# Designing a minibinder for a bacterial nucleotidyltransferase domain protein

The target is a protein from Gammaproteobacteria that contains a polymerase beta nucleotidyltransferase domain. Its binding site is a largely helical surface toward the C-terminal end of the sequence shown, and a 65-residue minibinder lays two helices against it. All structures and binding outcomes here come from computation, and none has been measured.

Target sequence: MVSSELLIQKIRQLIPEAKLIYLFGPQADGSATASSDIDIAVLLDKKMDPVARFDLEQTLAIELNQDVDLVDLLMASTVLQNQVIINGELLFGSENEQTKFEMQIMSIYQHLNEERADILQHFIQQGRPIDPKLI

Starting binder: DLSESFEELLEFMEEEFEFFLEMFLKYYEKAKKSGDEAGMEKLINEFESFVDTNQKQFDFLLENQ

Structure prediction before any mutation:
Amino acid sequence: MVSSELLIQKIRQLIPEAKLIYLFGPQADGSATASSDIDIAVLLDKKMDPVARFDLEQTLAIELNQDVDLVDLLMASTVLQNQVIINGELLFGSENEQTKFEMQIMSIYQHLNEERADILQHFIQQGRPIDPKLI
Amino acid sequence: DLSESFEELLEFMEEEFEFFLEMFLKYYEKAKKSGDEAGMEKLINEFESFVDTNQKQFDFLLENQ
Repeated sequence: MVSSELLIQKIRQLIPEAKLIYLFGPQADGSATASSDIDIAVLLDKKMDPVARFDLEQTLAIELNQDVDLVDLLMASTVLQNQVIINGELLFGSENEQTKFEMQIMSIYQHLNEERADILQHFIQQGRPIDPKLI
Repeated sequence: DLSESFEELLEFMEEEFEFFLEMFLKYYEKAKKSGDEAGMEKLINEFESFVDTNQKQFDFLLENQ
């Protein structure tokens, strides 16, 4: 089992620009074993280069002696963002940065909800059958 | 198959609603504890708008499936 203190120390050494660090998956819910993957999500000011992300993931795996899944929250799907925010644990970051990020995700969902409503109204006005794949 | 696509869309919309509700409850309670009345009012307005729009979409999709 990897301690939260060691996790934070290693991640911050390798990714000092991370504003938020979440632990999610089995390590966060207490079901992890010594051989379980470590699921880490980070928020930066800009998207991480995919090659750099992979290299950092491998470096962390070596230093922690466990497989690591390193998620860039700016690149993550909304489903994955939800899992991290709802089921994960914030290991590092200010309360202000956490609030800002999570409320930005709420705003994204409000916009998606409104956009979908506009698309549906368009189909109604044209008298066309609804195609759920276009929404 | 269109019936499966509608079911998947409805399930996705339900997951979006649950996420929005969870975040609303979290940040509403936080604003309440800190005495942030403006923040509470803003969150209530955003939540009511989300719920109204979401409910109308569910009703419409279920009626026209």

Each variant is made from the running best and compared with it. Substitutions are always in the binder, and residues numbered above 65 belong to the target.

## 1. Ser5 to Asn, Glu16 to Gln, Phe24 to Met

Predicted binding is essentially unchanged, and the starting design remains the running best. In helix 1, Asn5 touches target Pro132 as serine did, and Met24 sits more firmly against Met106. Gln16 stays beside Tyr109 but trades a salt bridge to Arg116 for a hydrogen bond. A neutral partner for this arginine seems tolerable, although the substitutions could offset one another.

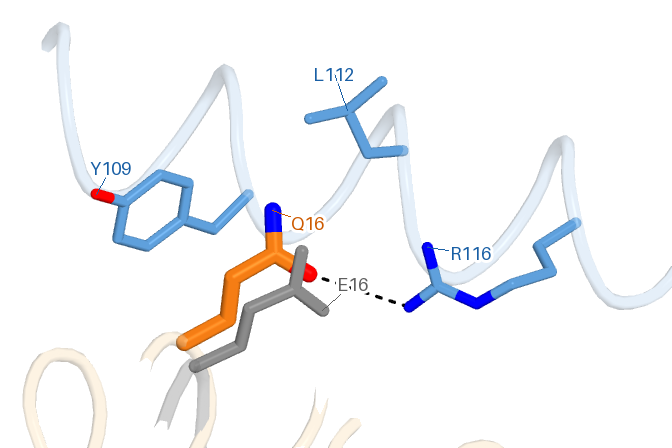
Glu16 to Gln near target Tyr109, Leu112 and Arg116, with the old side chain gray, the new one orange and target residues blue. In every panel, a dashed line is a polar contact in that particular model; a bond that most other predictions lack is treated as absent in the text.

## 2. Tyr27 to Arg

The calculation strongly disfavors this variant, and it is dropped. Tyr27, in helix 1, lies against target Thr99, Glu102 and Met103 and hydrogen-bonds to Glu102. Arginine could in principle pair with that glutamate, yet no reliable complex emerges. A flexible, charged chain is probably a poor replacement for the flat ring.

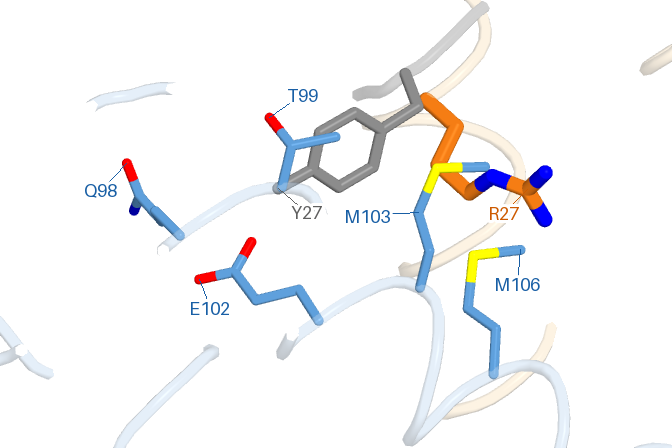
Tyr27 to Arg, laid onto the earlier pose, near target Thr99, Glu102 and Met103.

## 3. Tyr27 to Pro

Predicted binding is much weaker, so tyrosine stays. Again the binder cannot be placed with certainty. Proline lacks both the aromatic ring and the hydroxyl, and its missing backbone NH may also disrupt helix 1.

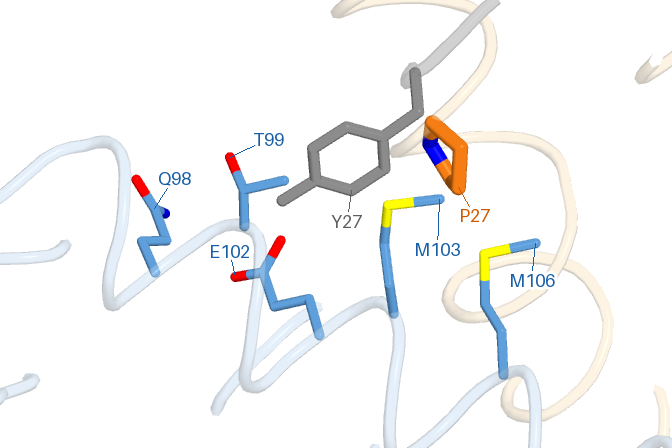
Tyr27 to Pro, overlaid on the earlier pose, near target Thr99, Glu102 and Met103.

## 4. Phe50 to Tyr

The modelled interaction holds steady, leaving the running best as it is. Either ring, projecting from helix 2, rests against target Tyr109, Gln110 and Asn113, and a backbone hydrogen bond to Asn113 persists. The added hydroxyl finds no evident partner.

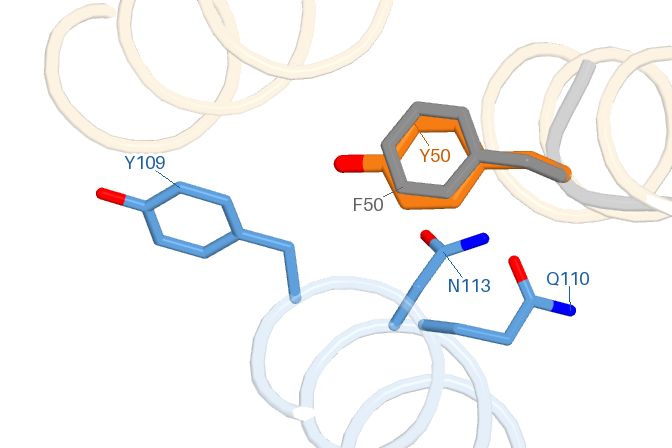
Phe50 to Tyr beside target Tyr109, Gln110 and Asn113.

## 5. Glu16 to Lys, Thr53 to Ser, Leu61 to Phe

This combination is predicted to diminish binding greatly and is discarded. The original residues pair with target Arg116, touch Asn113, and contact Leu120 and Ile130, respectively, whereas the variant has no dependable binding arrangement. Lysine facing arginine suggests repulsion, but the lost methyl group at 53 or the added bulk at 61 could also contribute.

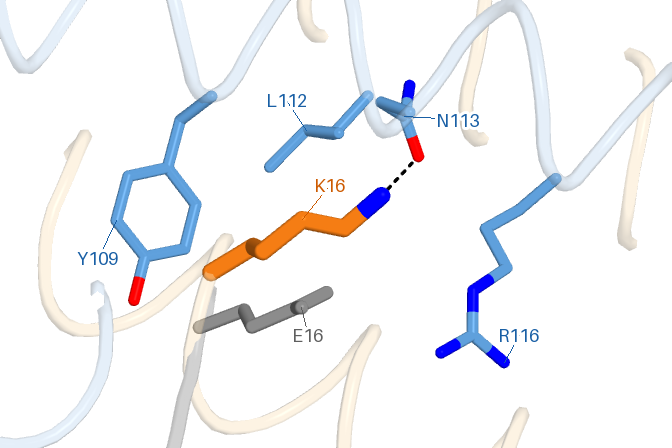
Glu16 to Lys near target Tyr109, Asn113 and Arg116.

## 6. Glu46 to Arg

Predicted binding is stronger, and this variant becomes the running best. Glu46, in helix 2, only grazes target Gln110. Arg46 hydrogen-bonds to Ser107 and Gln110, with a backbone hydrogen bond to Gln110 as well. Arginine's reach and hydrogen-bond donors appear well suited to this polar patch.

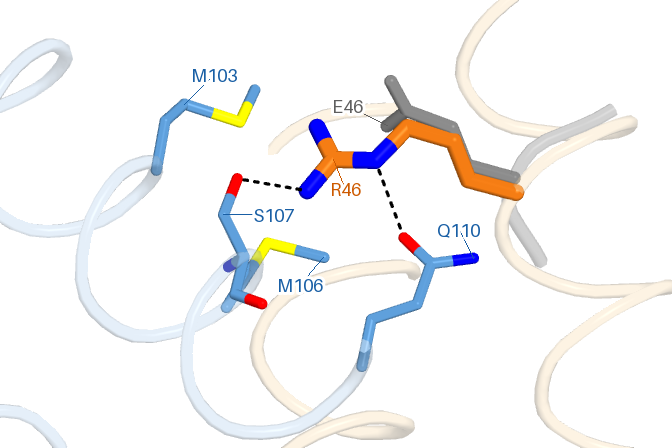
Glu46 to Arg near target Met106, Ser107 and Gln110.

## 7. Gln57 to Trp

The modelled interaction gets weaker, so glutamine is retained. From helix 2, Gln57 hydrogen-bonds to target Asn113, its backbone, and Arg116, while touching Ala117 and Leu120. Tryptophan reaches Ile130 and Ile135 and bonds to the Arg116 backbone, but gives up Asn113. Binder Leu61 also loses Leu120 and Ile130, and Met13 loses Arg116, suggesting that the large ring displaces its neighbors from the target.

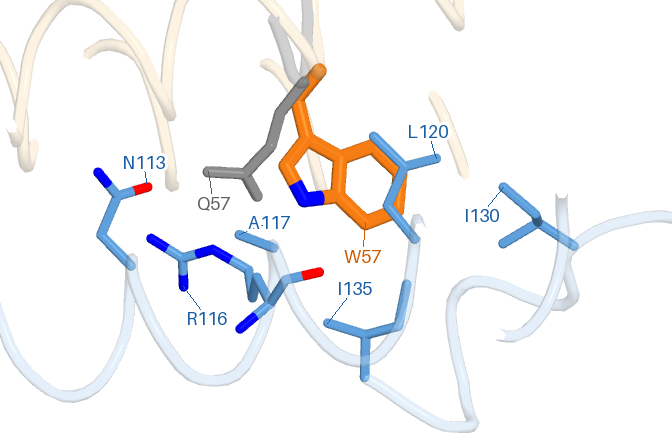
Gln57 to Trp among target Asn113, Arg116, Leu120, Ile130 and Ile135.

## 8. Leu61 to Ile

The calculation shows no clear preference, and leucine is kept. Near the end of helix 2, isoleucine maintains contact with target Leu120 but lets go of Ile130. That particular contact appears dispensable.

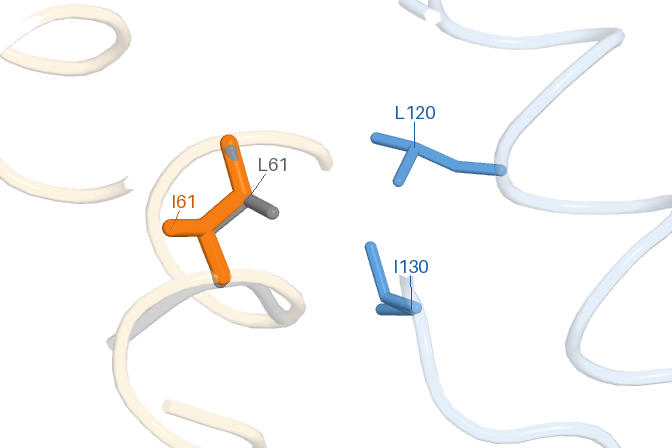
Leu61 to Ile near target Leu120 and Ile130.

## 9. Gln57 to Asp

Aspartate is disfavored by the calculation and is not carried forward. It still touches target Ala117 and Leu120, but loses the hydrogen bonds to Asn113 and Arg116 and forms no salt bridge in exchange. Together with tryptophan, it suggests that glutamine's length and amide group matter here.

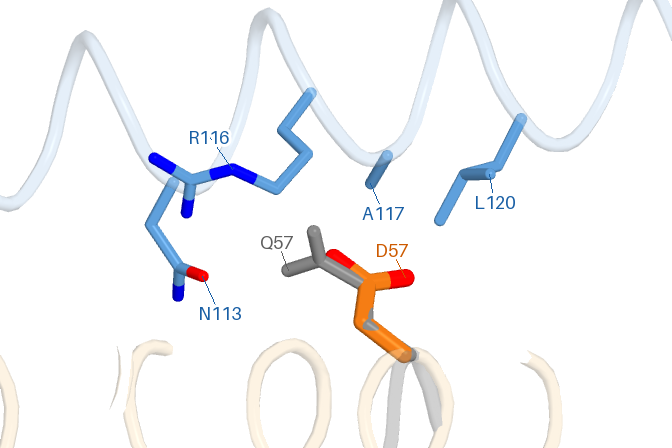
Gln57 to Asp near target Asn113, Arg116, Ala117 and Leu120.

## 10. Phe12 to Lys, Phe50 to Tyr, Phe60 to Leu

Together these are predicted to boost binding, and all three enter the running best. In helix 1, Phe12 only brushes target Thr78 and Arg116, while Lys12 hydrogen-bonds to the Ile135 backbone despite lying near the similarly charged Arg116. Tyr50 preserves the earlier contacts. Leu60, in helix 2, keeps Leu120 and Ile124 and exchanges Ile130 for Gln121. Since Tyr50 alone made little difference, positions 12 and 60 are the likelier contributors, but neither is isolated.

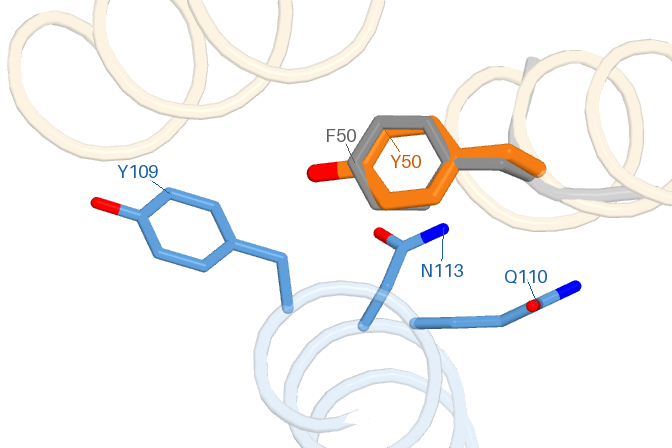
Phe50 to Tyr beside target Tyr109, Gln110 and Asn113.

## 11. Phe24 to Ala

Predicted binding stays about level, and the running best keeps phenylalanine. Both side chains make only marginal contact with target Met106. As with methionine in variant 1, the result suggests that position 24 contributes little to the interface.

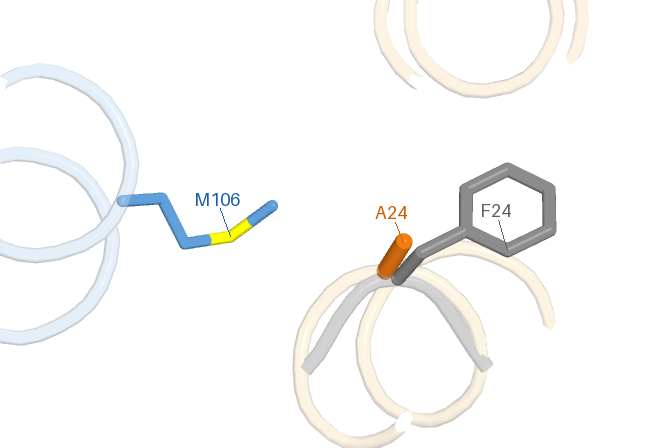
Phe24 to Ala near target Met106.

## 12. Met23 to Leu

The calculation favors leucine, which joins the running best. This helix 1 position keeps target Met106 and shifts from Ile85 to Ile86. Binder Phe19 gains Thr78 and Gln81, and Glu15 gains Val79, while Tyr50 loses Tyr109 and Lys30 loses some contact around Glu95 and Thr99. The shorter, branched side chain may let helix 1 settle more snugly on this hydrophobic patch.

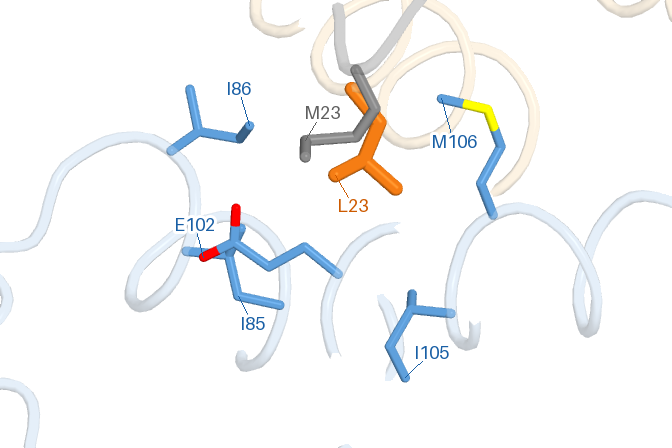
Met23 to Leu among target Ile85, Ile86 and Met106.

## 13. Asn64 to Gln

The modelled interaction is about as strong as before, so asparagine remains. At the end of helix 2, glutamine trades target Ile124 for Pro129 and adds a hydrogen bond to the Ile130 backbone. Binder Gln57 also regains its bond to Arg116. The contacts do not explain why these additions bring no benefit.

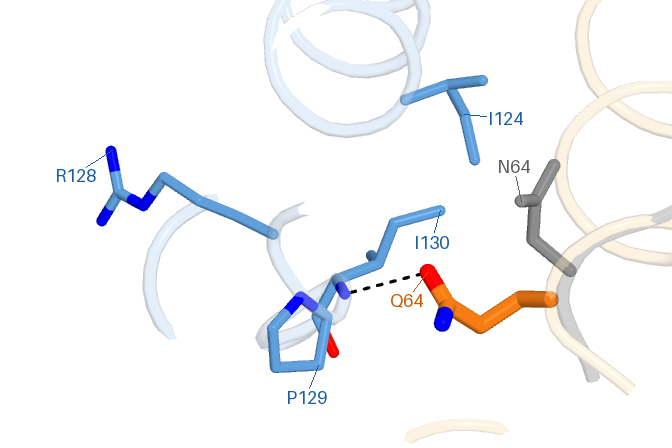
Asn64 to Gln near target Ile124, Pro129 and Ile130.

## 14. Ser5 to Glu, Lys12 to Phe, Lys30 to Val

Predicted binding is weaker, and none of the three is kept. Glu5 forms a salt bridge with target Lys133 but also approaches the negative Asp131. Phe12 surrenders the hydrogen bond to Ile135, and Val30, in helix 1, loses the salt bridge to Glu95. The lost lysine contacts may outweigh the new ion pair, though their effects cannot be separated.

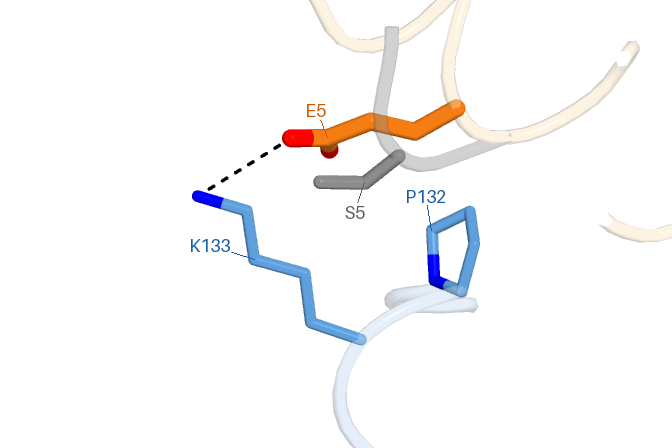
Ser5 to Glu near target Pro132 and Lys133.

## 15. Ser5 to Ala, Tyr50 to Pro, Leu61 to Phe

The modelled interaction gets far weaker, and the variant is set aside. The binder shifts on the target: positions 5, 6 and 9 leave Pro132, and Phe61 finds no lasting partner. Pro50 retains Gln110 but loses Asn113. Proline may distort helix 2, although Phe61, also present in variant 5, could share responsibility.

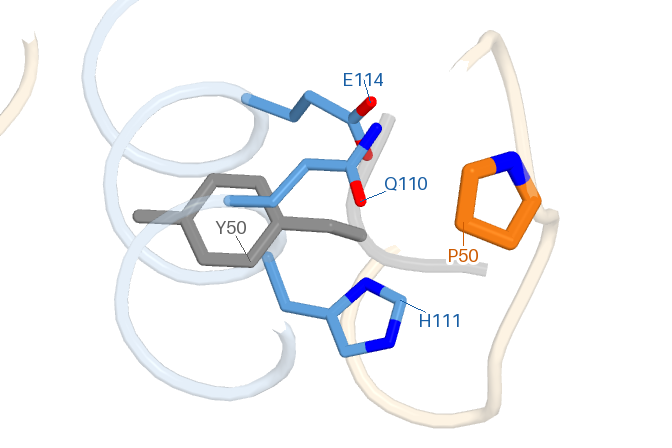
Tyr50 to Pro near target Gln110, His111 and Glu114, with the old binder laid onto the new pose.

## 16. Lys30 to Gly

Glycine is predicted to diminish binding sharply, so lysine stays. The salt bridge to target Glu95 disappears, binder Phe19 and Lys26 lose hold of Ile85, and Arg46 loses its backbone hydrogen bond to Gln110. Variant 14 lacks the same salt bridge with a smaller penalty, so glycine's tendency to loosen helices may add to the cost.

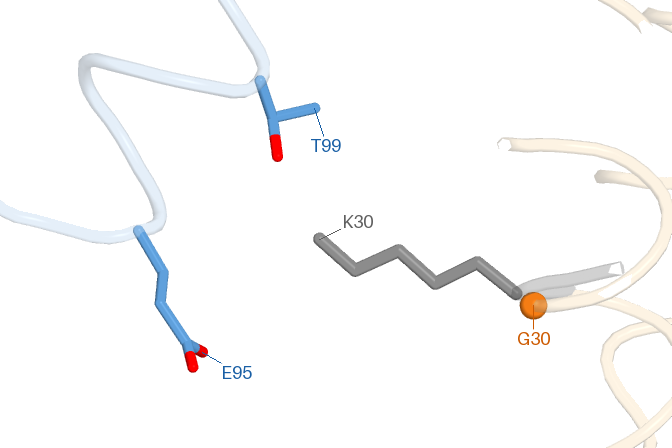
Lys30 to Gly near target Glu95 and Thr99.

## The resulting design

The best design overall is variant 12, which carries Phe12 to Lys, Met23 to Leu, Glu46 to Arg, Phe50 to Tyr and Phe60 to Leu. Its predicted binding is much stronger than that of the starting design, and its interface is modelled with confidence.

Final binder: DLSESFEELLEKMEEEFEFFLELFLKYYEKAKKSGDEAGMEKLINRFESYVDTNQKQFDLLLENQ

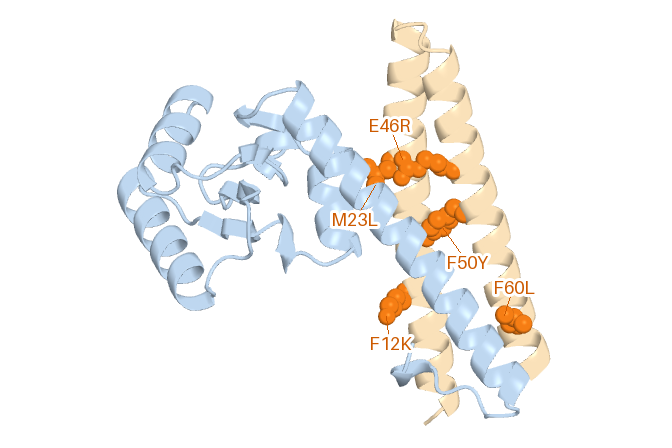
The final complex, with the target pale blue, the binder pale orange and side chains that differ from the start as orange spheres.

## What the target wants from a binder

On helix 1, the predictions favor leucine at 23 against target Ile86 and Met106, tyrosine at 27 against Thr99, Glu102 and Met103, and lysine at 30 opposite Glu95. Phe19 contacts a broad surface including Ile85, Ile86, Ile105 and Tyr109, although it is never varied. Glu16 and Lys26 supply salt bridges to Arg116 and Glu102.

On helix 2, they favor arginine at 46 for target Ser107 and Gln110, either phenylalanine or tyrosine at 50, glutamine at 57 for Asn113, and leucine or isoleucine at 61 for Leu120. Lys12 and Leu60 are supported only as part of a combination, while positions 24 and 64 show some latitude.

The predictions argue against arginine or proline at 27, glycine at 30, and tryptophan or aspartate at 57. Lysine at 16, proline at 50 and phenylalanine at 61 are also suspect, though each appears only alongside other substitutions.